# Side-chain replacements in a minibinder against thioredoxin

The binder covered a surface of thioredoxin formed mostly by loops, where exposed backbone and nonpolar side chains lay among a few charged and polar residues.

Target sequence: MLRTNLTHILSEQEHAKLLQENENVMVCCGRMGPMCIPVYEVMEELENEYPHVKFADMEFDIPDARVIRDLPECRNFAGLPFVVYYKNGKVVKATSSIQSRDQITSILDQYFGQEVKETATK

Starting binder, 92 residues: GDEELSPEERSLYWRFQEATFEVIIERAKKGDPDAQEAYRVLMENPELREEFFREFRREWLAAGGEMTPEITPEDVEPAARRFYRRFLRRLQ

Co-folded model of the target and the binder:
């Protein structure tokens, strides 16, 4: 289990459930190495700023992480972490290796918007 | 060539990237301005980051460097320092 404060995806079943339950999902699949840790830290900071996005991590080396490792969008990735952004259970963006806060927020804003999930139609 | 790496080769390459990036981080913390700039460039520029590691891997192998599961920052440090300085100069 990764040493973060993020939700941990520990199995293929948990991955599927998380995607079914959340419209906008960012999963960082990695290790506790120097190219992954800064990404987890940014995600922890962003949880309060992006309440419409579910943030989670998944250990790269567990067998069930094949749900990310084997994605077509990740086939030619050249480094860890593998970061995947899902909308309604479908991959909309994937990146490899370390990312800055600005790079991450740019992707979140582009594909998930700012807080737009609106129950206020009532 | 730019042949696709096998799963084993990719695993070793990622360990090499981690060792190399750790050199950059540690030297940047100690005040090395080239390491500080390399960190910023690699952090902010995904395409340059990919180019950096791809080119450094080729240079490392061409010089007889080995990629093993046990590679450490200390193993790569002299080569990594020469490479990131040269890489940054090319960008200017």
């Amino acid at each position: 289990m990764l040493r973060t404060n993020l939700t941990h995806i520990l199995s293929e079943q948990e991955h599927a459930k998380l995607l079914q339950e959340n419209e906008n999902v960012m999963v960082c699949c990695g290790r506790m190495g120097p190219m992954c840790i800064p990404v987890y830290e940014v995600m922890e900071e962003l949880e309060n700023e992006y309440p419409h996005v579910k943030f989670a991590d998944m250990e790269f080396d567990i067998p069930d992480a094949r749900v990310i490792r084997d994605l077509p969008e990740c086939r030619n990735f050249a480094g860890l972490p593998f970061v995947v952004y899902y909308k309604n259970g479908k991959v909309v963006k994937a990146t490899s290796s370390i990312q800055s806060r600005d790079q991450i927020t740019s992707i979140l804003d582009q594909y998930f918007g700012q807080e737009v999930k609106e129950t206020a139609t009532k | 060539g730019d042949e696709e790496l096998s799963p084993e080769e990719r695993s070793l390459y990622w360990r090499f990237q981690e060792a190399t990036f750790e050199v950059i981080i540690e030297r940047a913390k100690k005040g090395d301005p080239d390491a500080q700039e390399a960190y910023r460039v690699l952090m902010e520029n995904p395409e340059l980051r990919e180019e950096f590691f791809r080119e450094f891997r080729r240079e490392w192998l061409a010089a007889g460097g080995e990629m093993t599961p046990e590679i450490t920052p200390e193993d790569v440090e002299p080569a990594a320092r020469r490479f990131y300085r040269r890489f940054l100069r090319r960008l200017q």

The site included target residues R31 to M35, F60 and D61, R75 to F82, and S96 to Q103. All structures and outcomes described here were computed, and none was confirmed by experiment. Each variant was made from, and compared with, the best design up to that point, called the template. Replacements always refer to the binder.

## 1. F21I

Binder F21, in helix 1, rested against target P34, M35 and I98. Introducing F21I was predicted to weaken binding greatly. The variant could not be placed reliably on the target, but a short, branched side chain plausibly covered this nonpolar patch less well than a ring.

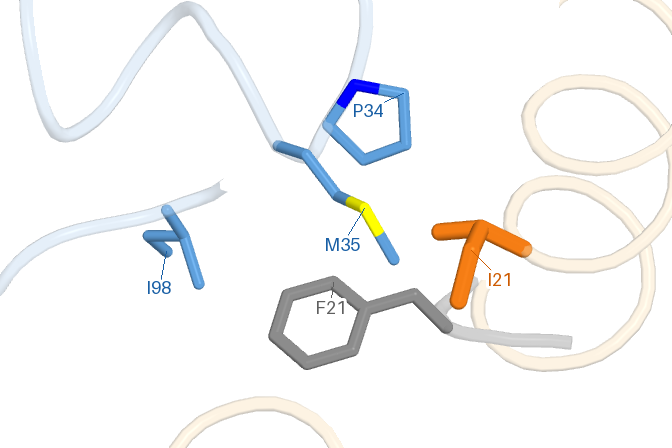
F21I beside target P34, M35 and I98, with the old side chain in gray, the new one in orange and target residues in blue. Dashes in these pictures mark polar contacts in a single prediction; a bond that most other predictions lack is treated as absent in the text.

## 2. P46W

Binder P46, in helix 3, lay against target Q103. Predicted affinity after P46W stood below that of the template. No dependable binding geometry emerged. Tryptophan may have been too bulky, or proline's rigidity may have helped shape the helix.

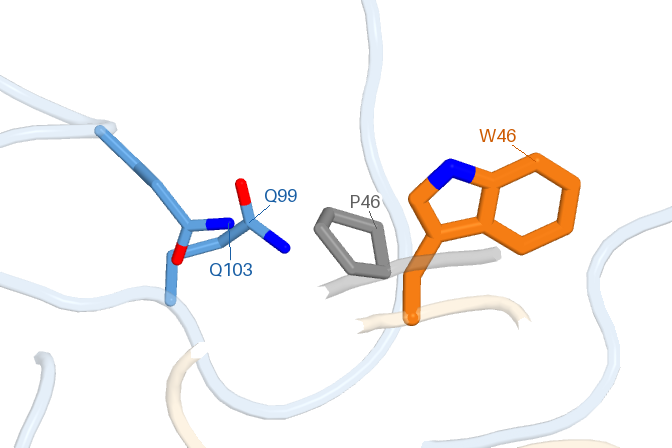
P46W with target Q99 and Q103.

## 3. R10K/F21V

In helix 1, binder R10 grazed target R75 and F77, while F21 covered target P34, M35 and I98. The R10K/F21V variant was expected to bind more weakly than the template. Its placement was uncertain. Loss of the ring was a plausible cause, as with F21I, although the two replacements were not separated.

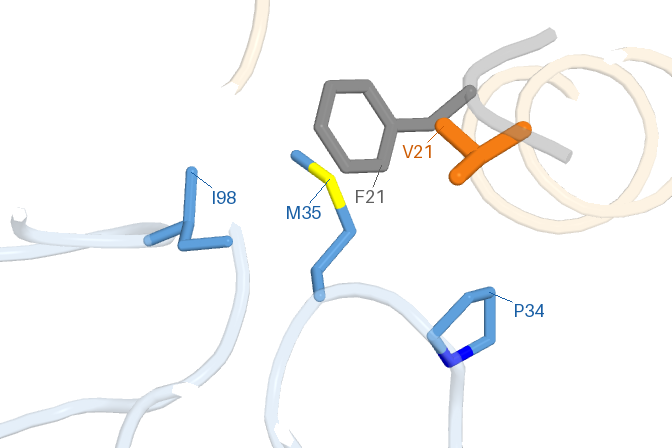
F21V with target P34, M35 and I98.

## 4. E4R

Binder E4 sat in a loop and had no persistent contact with the target. E4R left the binder about equal to the template in predicted binding potency. Arginine found no lasting partner either, which probably explained why the charge reversal mattered so little. It was not retained.

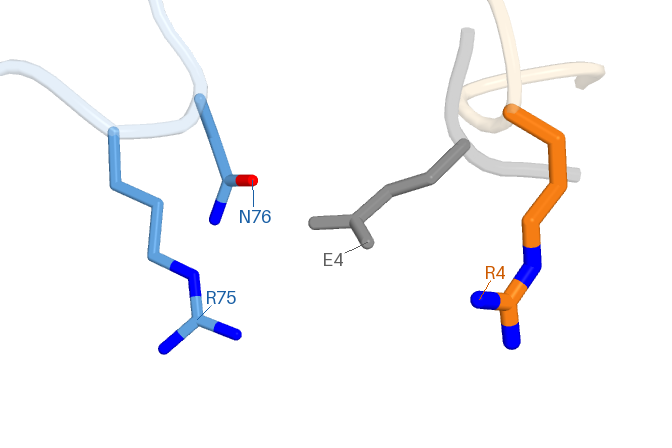
E4R with target R75 and N76.

## 5. F21L

F21L put leucine in place of the binder ring that met target P34, M35 and I98. Under this replacement, the modelled interface became weaker. New contacts could not be assigned with confidence. Taken with the isoleucine and valine variants, the result suggested that this position needed the size or flat face of phenylalanine as well as its hydrophobicity.

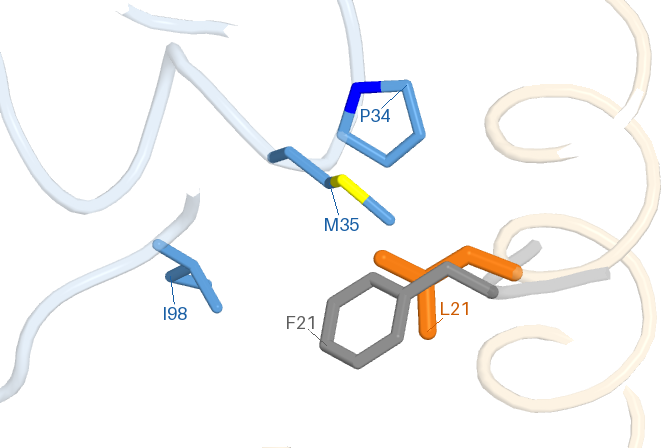
F21L with target P34, M35 and I98.

## 6. Q17I/M43T

Binder Q17, in helix 1, hydrogen-bonded to the backbone of target A78, and binder M43, in helix 2, leaned on target I98 and S100. With Q17I/M43T introduced, binding was predicted to weaken. The complex was poorly defined. Isoleucine lacks a hydrogen-bonding side chain and threonine lacks methionine's reach, so either could have contributed.

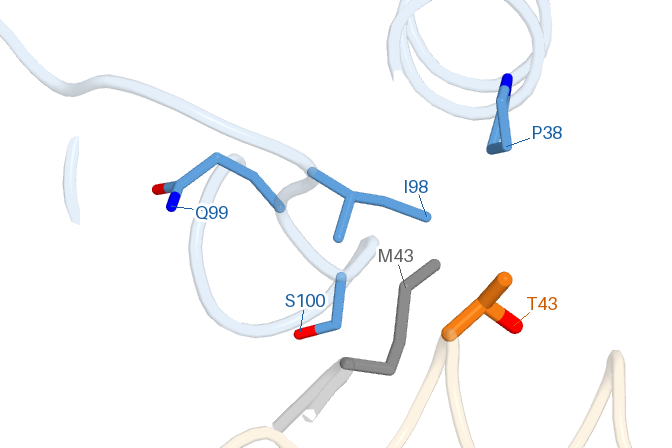
M43T with target P38, I98, Q99 and S100.

## 7. Q17V

Q17V changed only the binder glutamine that bonded to the backbone of target A78. Computed affinity afterwards fell below that of the template. Although no reliable arrangement was obtained, valine's side chain could not have kept that bond, suggesting that the amide was useful here.

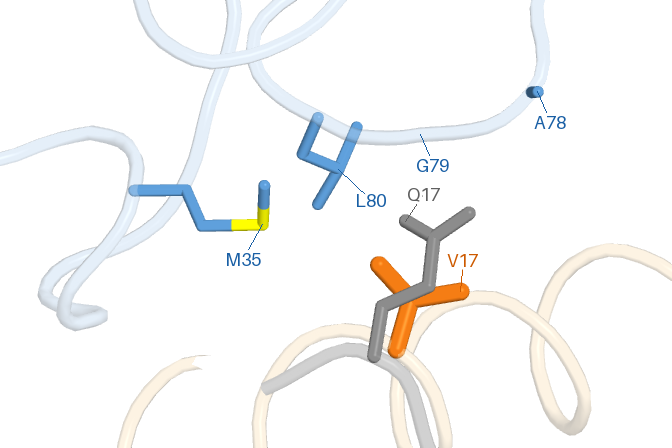
Q17V with target M35, A78, G79 and L80.

## 8. Q17I/R49Q

Binder Q17 bonded to the target A78 backbone. Binder R49, in helix 3, hydrogen-bonded to target S97 and the I98 backbone, and also lay along I98. The Q17I/R49Q variant was expected to bind less tightly than the template. Its position on the target remained unresolved. Polar links to two target loops were at risk, and neither replacement could be singled out.

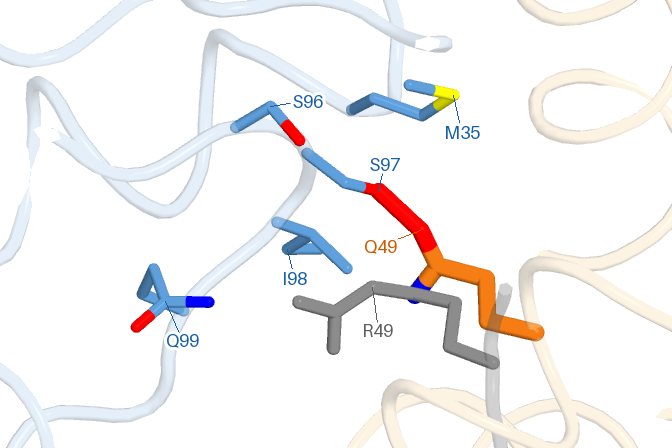
R49Q with target M35, S96, S97, I98 and Q99.

## 9. W14F/E44D

Binder W14, in helix 1, nestled among target F60, A78, G79, L80 and F82 and hydrogen-bonded to the A78 backbone. The backbone of binder E44, in helix 2, bonded to target Q103. W14F/E44D was predicted to render the binder far more potent at binding, and this variant became the template.

F14 kept the same neighbors without the hydrogen bond, and D44 made no lasting contact. Binder R10 gained bonds to the backbones of target R69 and C74 and packing against F82. Binder F21 and R49 lost their packing against target I98, as did binder M43 against target S100. The smaller ring may have fitted the pocket better, but its effect was not isolated from that of E44D.

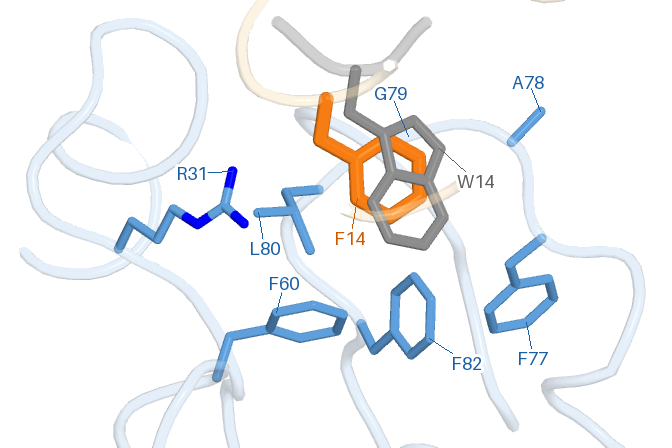
W14F with target R31, F60, F77, A78, G79, L80 and F82.

## 10. E18D

Binder E18, in helix 1, formed a salt bridge with target R31 and touched P34. Under E18D, the modelled interface became stronger, and the replacement was carried forward. D18 stayed against P34 but gave up the salt bridge. Binder R49 regained its packing with target I98, while binder R10 lost its bond to target R69. A shorter acid may have let the helix sit more comfortably against this loop.

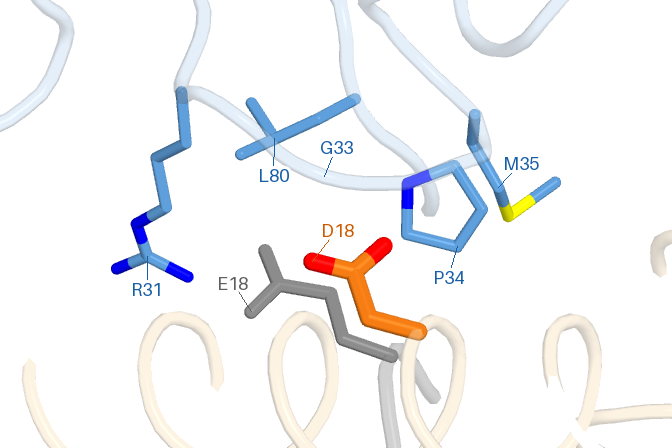
E18D with target R31, G33, P34, M35 and L80.

## 11. E22G

Binder E22, in helix 1, only brushed target P34. Introducing E22G was predicted to improve binding, and it joined the template. Glycine itself made little contact, but binder D18 now met target G33 and hydrogen-bonded to the M35 backbone, and binder F21 returned to target I98. Glycine usually destabilizes helices, yet removing this side chain may have given its neighbors room to settle.

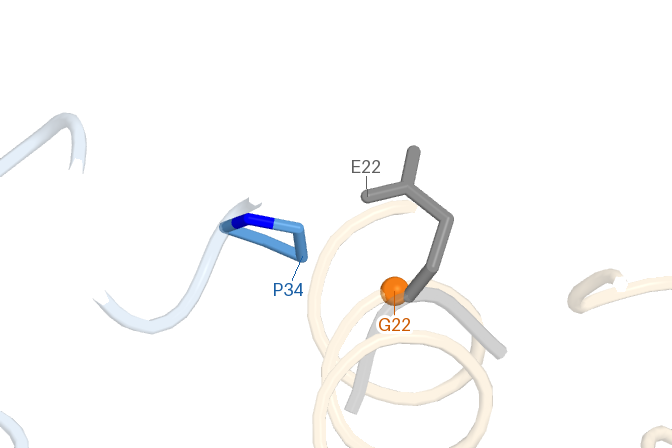
E22G with target P34.

## 12. D18I

Binder D18 fitted against target G33, P34 and M35 and bonded to the M35 backbone. Predicted affinity after D18I stood far below that of the template. The variant had no well-defined bound position. Isoleucine's side chain cannot accept a hydrogen bond, and its branching may also have crowded the loop.

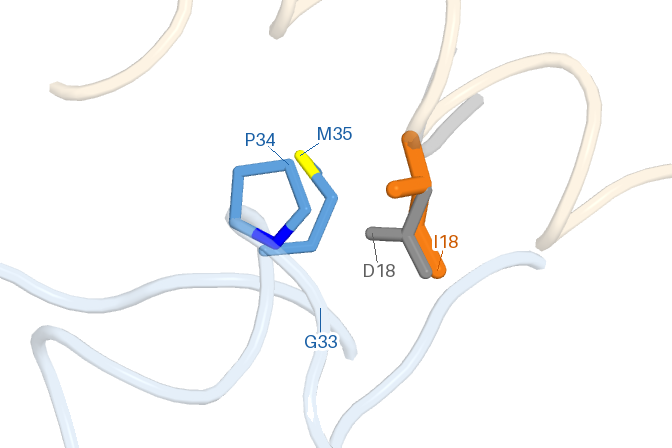
D18I, laid onto the earlier design's pose, with target G33, P34 and M35.

## 13. Y13F

Binder Y13, in helix 1, made only glancing contact with target A78. The Y13F variant was expected to bind about as tightly as the template. Phenylalanine remained just as peripheral, suggesting that the hydroxyl contributed little. The template kept tyrosine.

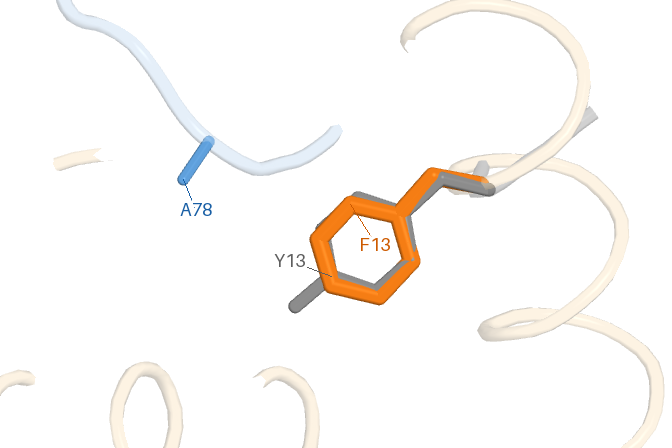
Y13F with target A78.

## 14. Q17S

Binder Q17 still bonded to the backbone of target A78. Q17S rendered the binder far less potent in predicted binding. Serine preserved the bond, but binder D18 lost its target G33 contact and M35 bond, and binder F21 left target P34. New bonds linked binder R10 to the target R69 and C74 backbones, and the binder M43 backbone to target Q103. Reaching A78 with a shorter side chain may have drawn helix 1 away from the P34 loop.

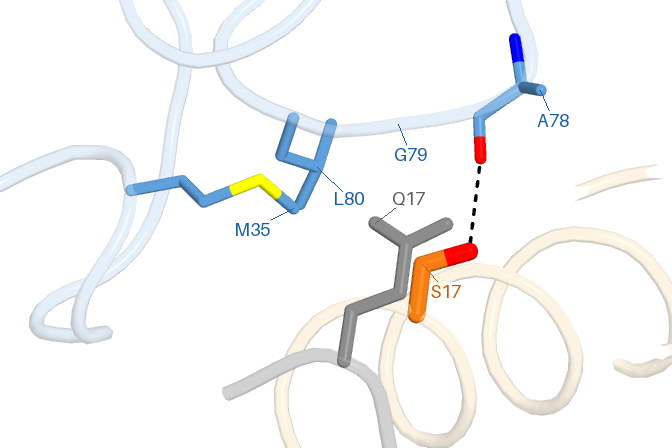
Q17S with target M35, A78, G79 and L80.

## 15. R15K

Binder R15, in helix 1, lay against target R31 despite their shared positive charge. Under R15K, the computed interface became neither appreciably stronger nor weaker. Lysine reproduced both the contact and the like-charge pairing, probably making the two residues interchangeable. Arginine was retained.

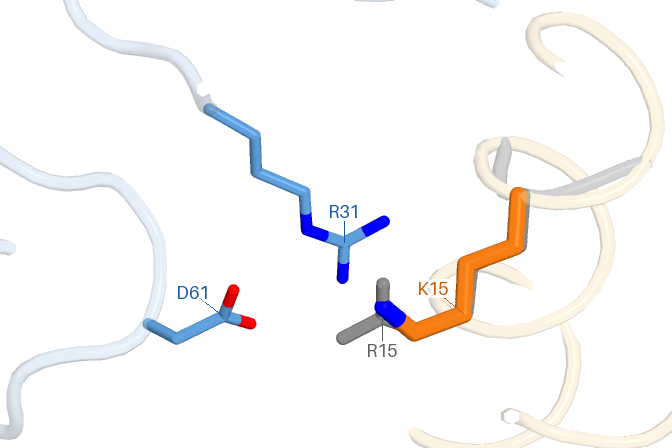
R15K with target R31 and D61.

## 16. D18E/R49A

Binder D18 engaged target G33, P34 and M35, while binder R49 held target S97 and I98. With D18E/R49A introduced, binding was predicted to weaken sharply. E18 recovered the salt bridge to target R31 and still touched P34, but lost G33 and M35, and A49 had no stable partner. Binder S11 also lost its backbone bond to R31.

New bonds from binder R10 to the target C74 and R75 backbones, and packing of binder Y13 against target A78, did not compensate. The earlier E18D result suggested that glutamate bore some of the cost, leaving the share of R49A uncertain.

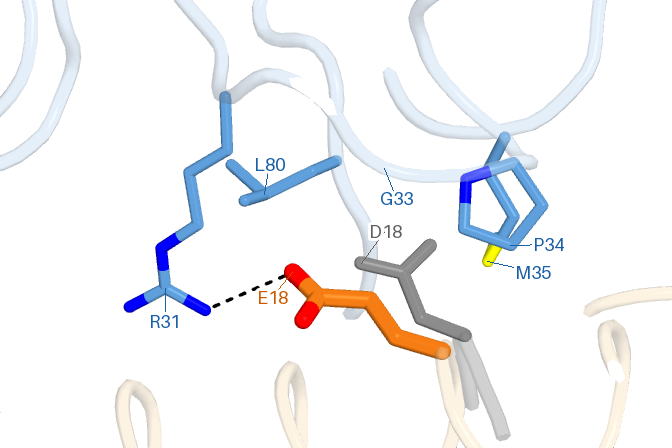
D18E with target R31, G33, P34, M35 and L80.

## 17. S11I

Binder S11, in helix 1, hydrogen-bonded to target R31 through both its side chain and its backbone. Computed affinity after S11I lay far below that of the template. Isoleucine made neither bond and merely skimmed target R31 and D61. A small hydroxyl-bearing residue probably suited this charged spot better than a bulky nonpolar one.

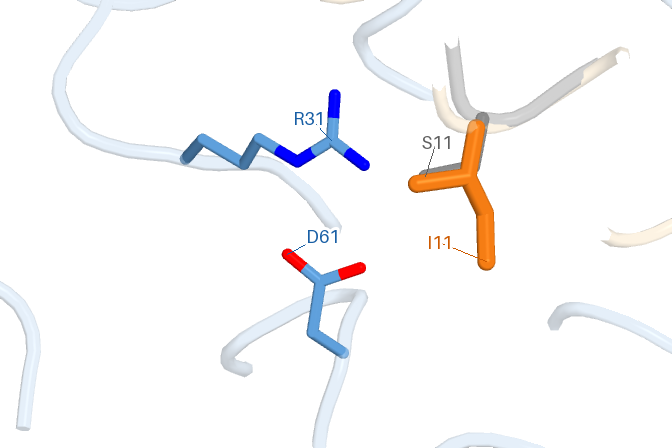
S11I with target R31 and D61.

## 18. G22N/E50A

Binder G22 scarcely reached target P34, and binder E50, in helix 3, rested on target A78. The G22N/E50A variant was expected to bind more weakly than the template and was not kept. N22 packed against P34, while A50 had no lasting contact. Binder D18 lost its target G33 contact and M35 bond, and binder F21 lost target I98. This reversal of the gains seen with E22G suggested crowding at position 22, although E50A may also have contributed.

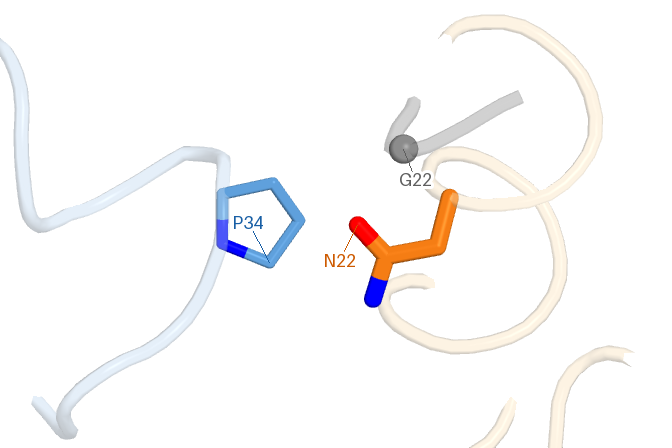
G22N with target P34.

## The final design and what the predictions favored

The best design carried W14F/E18D/E22G/E44D and was predicted to bind far more strongly than the starting binder.

Final sequence: GDEELSPEERSLYFRFQDATFGVIIERAKKGDPDAQEAYRVLMDNPELREEFFREFRREWLAAGGEMTPEITPEDVEPAARRFYRRFLRRLQ

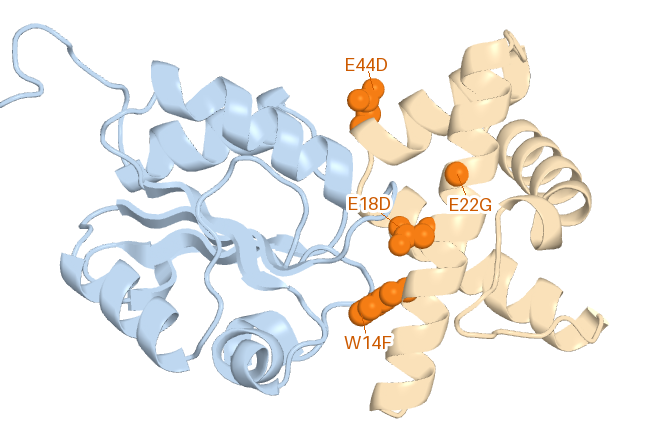
The whole final complex, with the target in pale blue, the binder in pale orange and the side chains that differ from the start as orange spheres.

The predictions favored an interface carried mainly by binder helix 1, with two aromatic anchors. F14 occupied the pocket formed by target F60, A78, G79, L80 and F82, although its advantage over tryptophan was seen only together with E44D. F21 spanned target P34, M35 and I98. Around these rings, the preferred polar residues had specific lengths: serine at 11 for target R31, glutamine at 17 for the target A78 backbone, and aspartate at 18 for the target M35 backbone. Glycine at 22 appeared to leave room for target P34.

Outside helix 1, binder M43 met target I98 and S100, binder R49 met target S97 and I98, and binder E50 and F53 met target A78 and M35, respectively. The predictions were consistent with keeping these residues, though the first three were changed only alongside other positions and F53 was never varied. E4R, Y13F and R15K made little predicted difference.

The predictions argued against aliphatic replacements at 11, 17, 18 and 21, tryptophan at 46 and probably added bulk at 22. They also disfavored serine at 17 and glutamate at 18, even though each made a polar contact. Overall, they favored side chains sized to let helix 1 meet the target's P34 and A78 loops at the same time.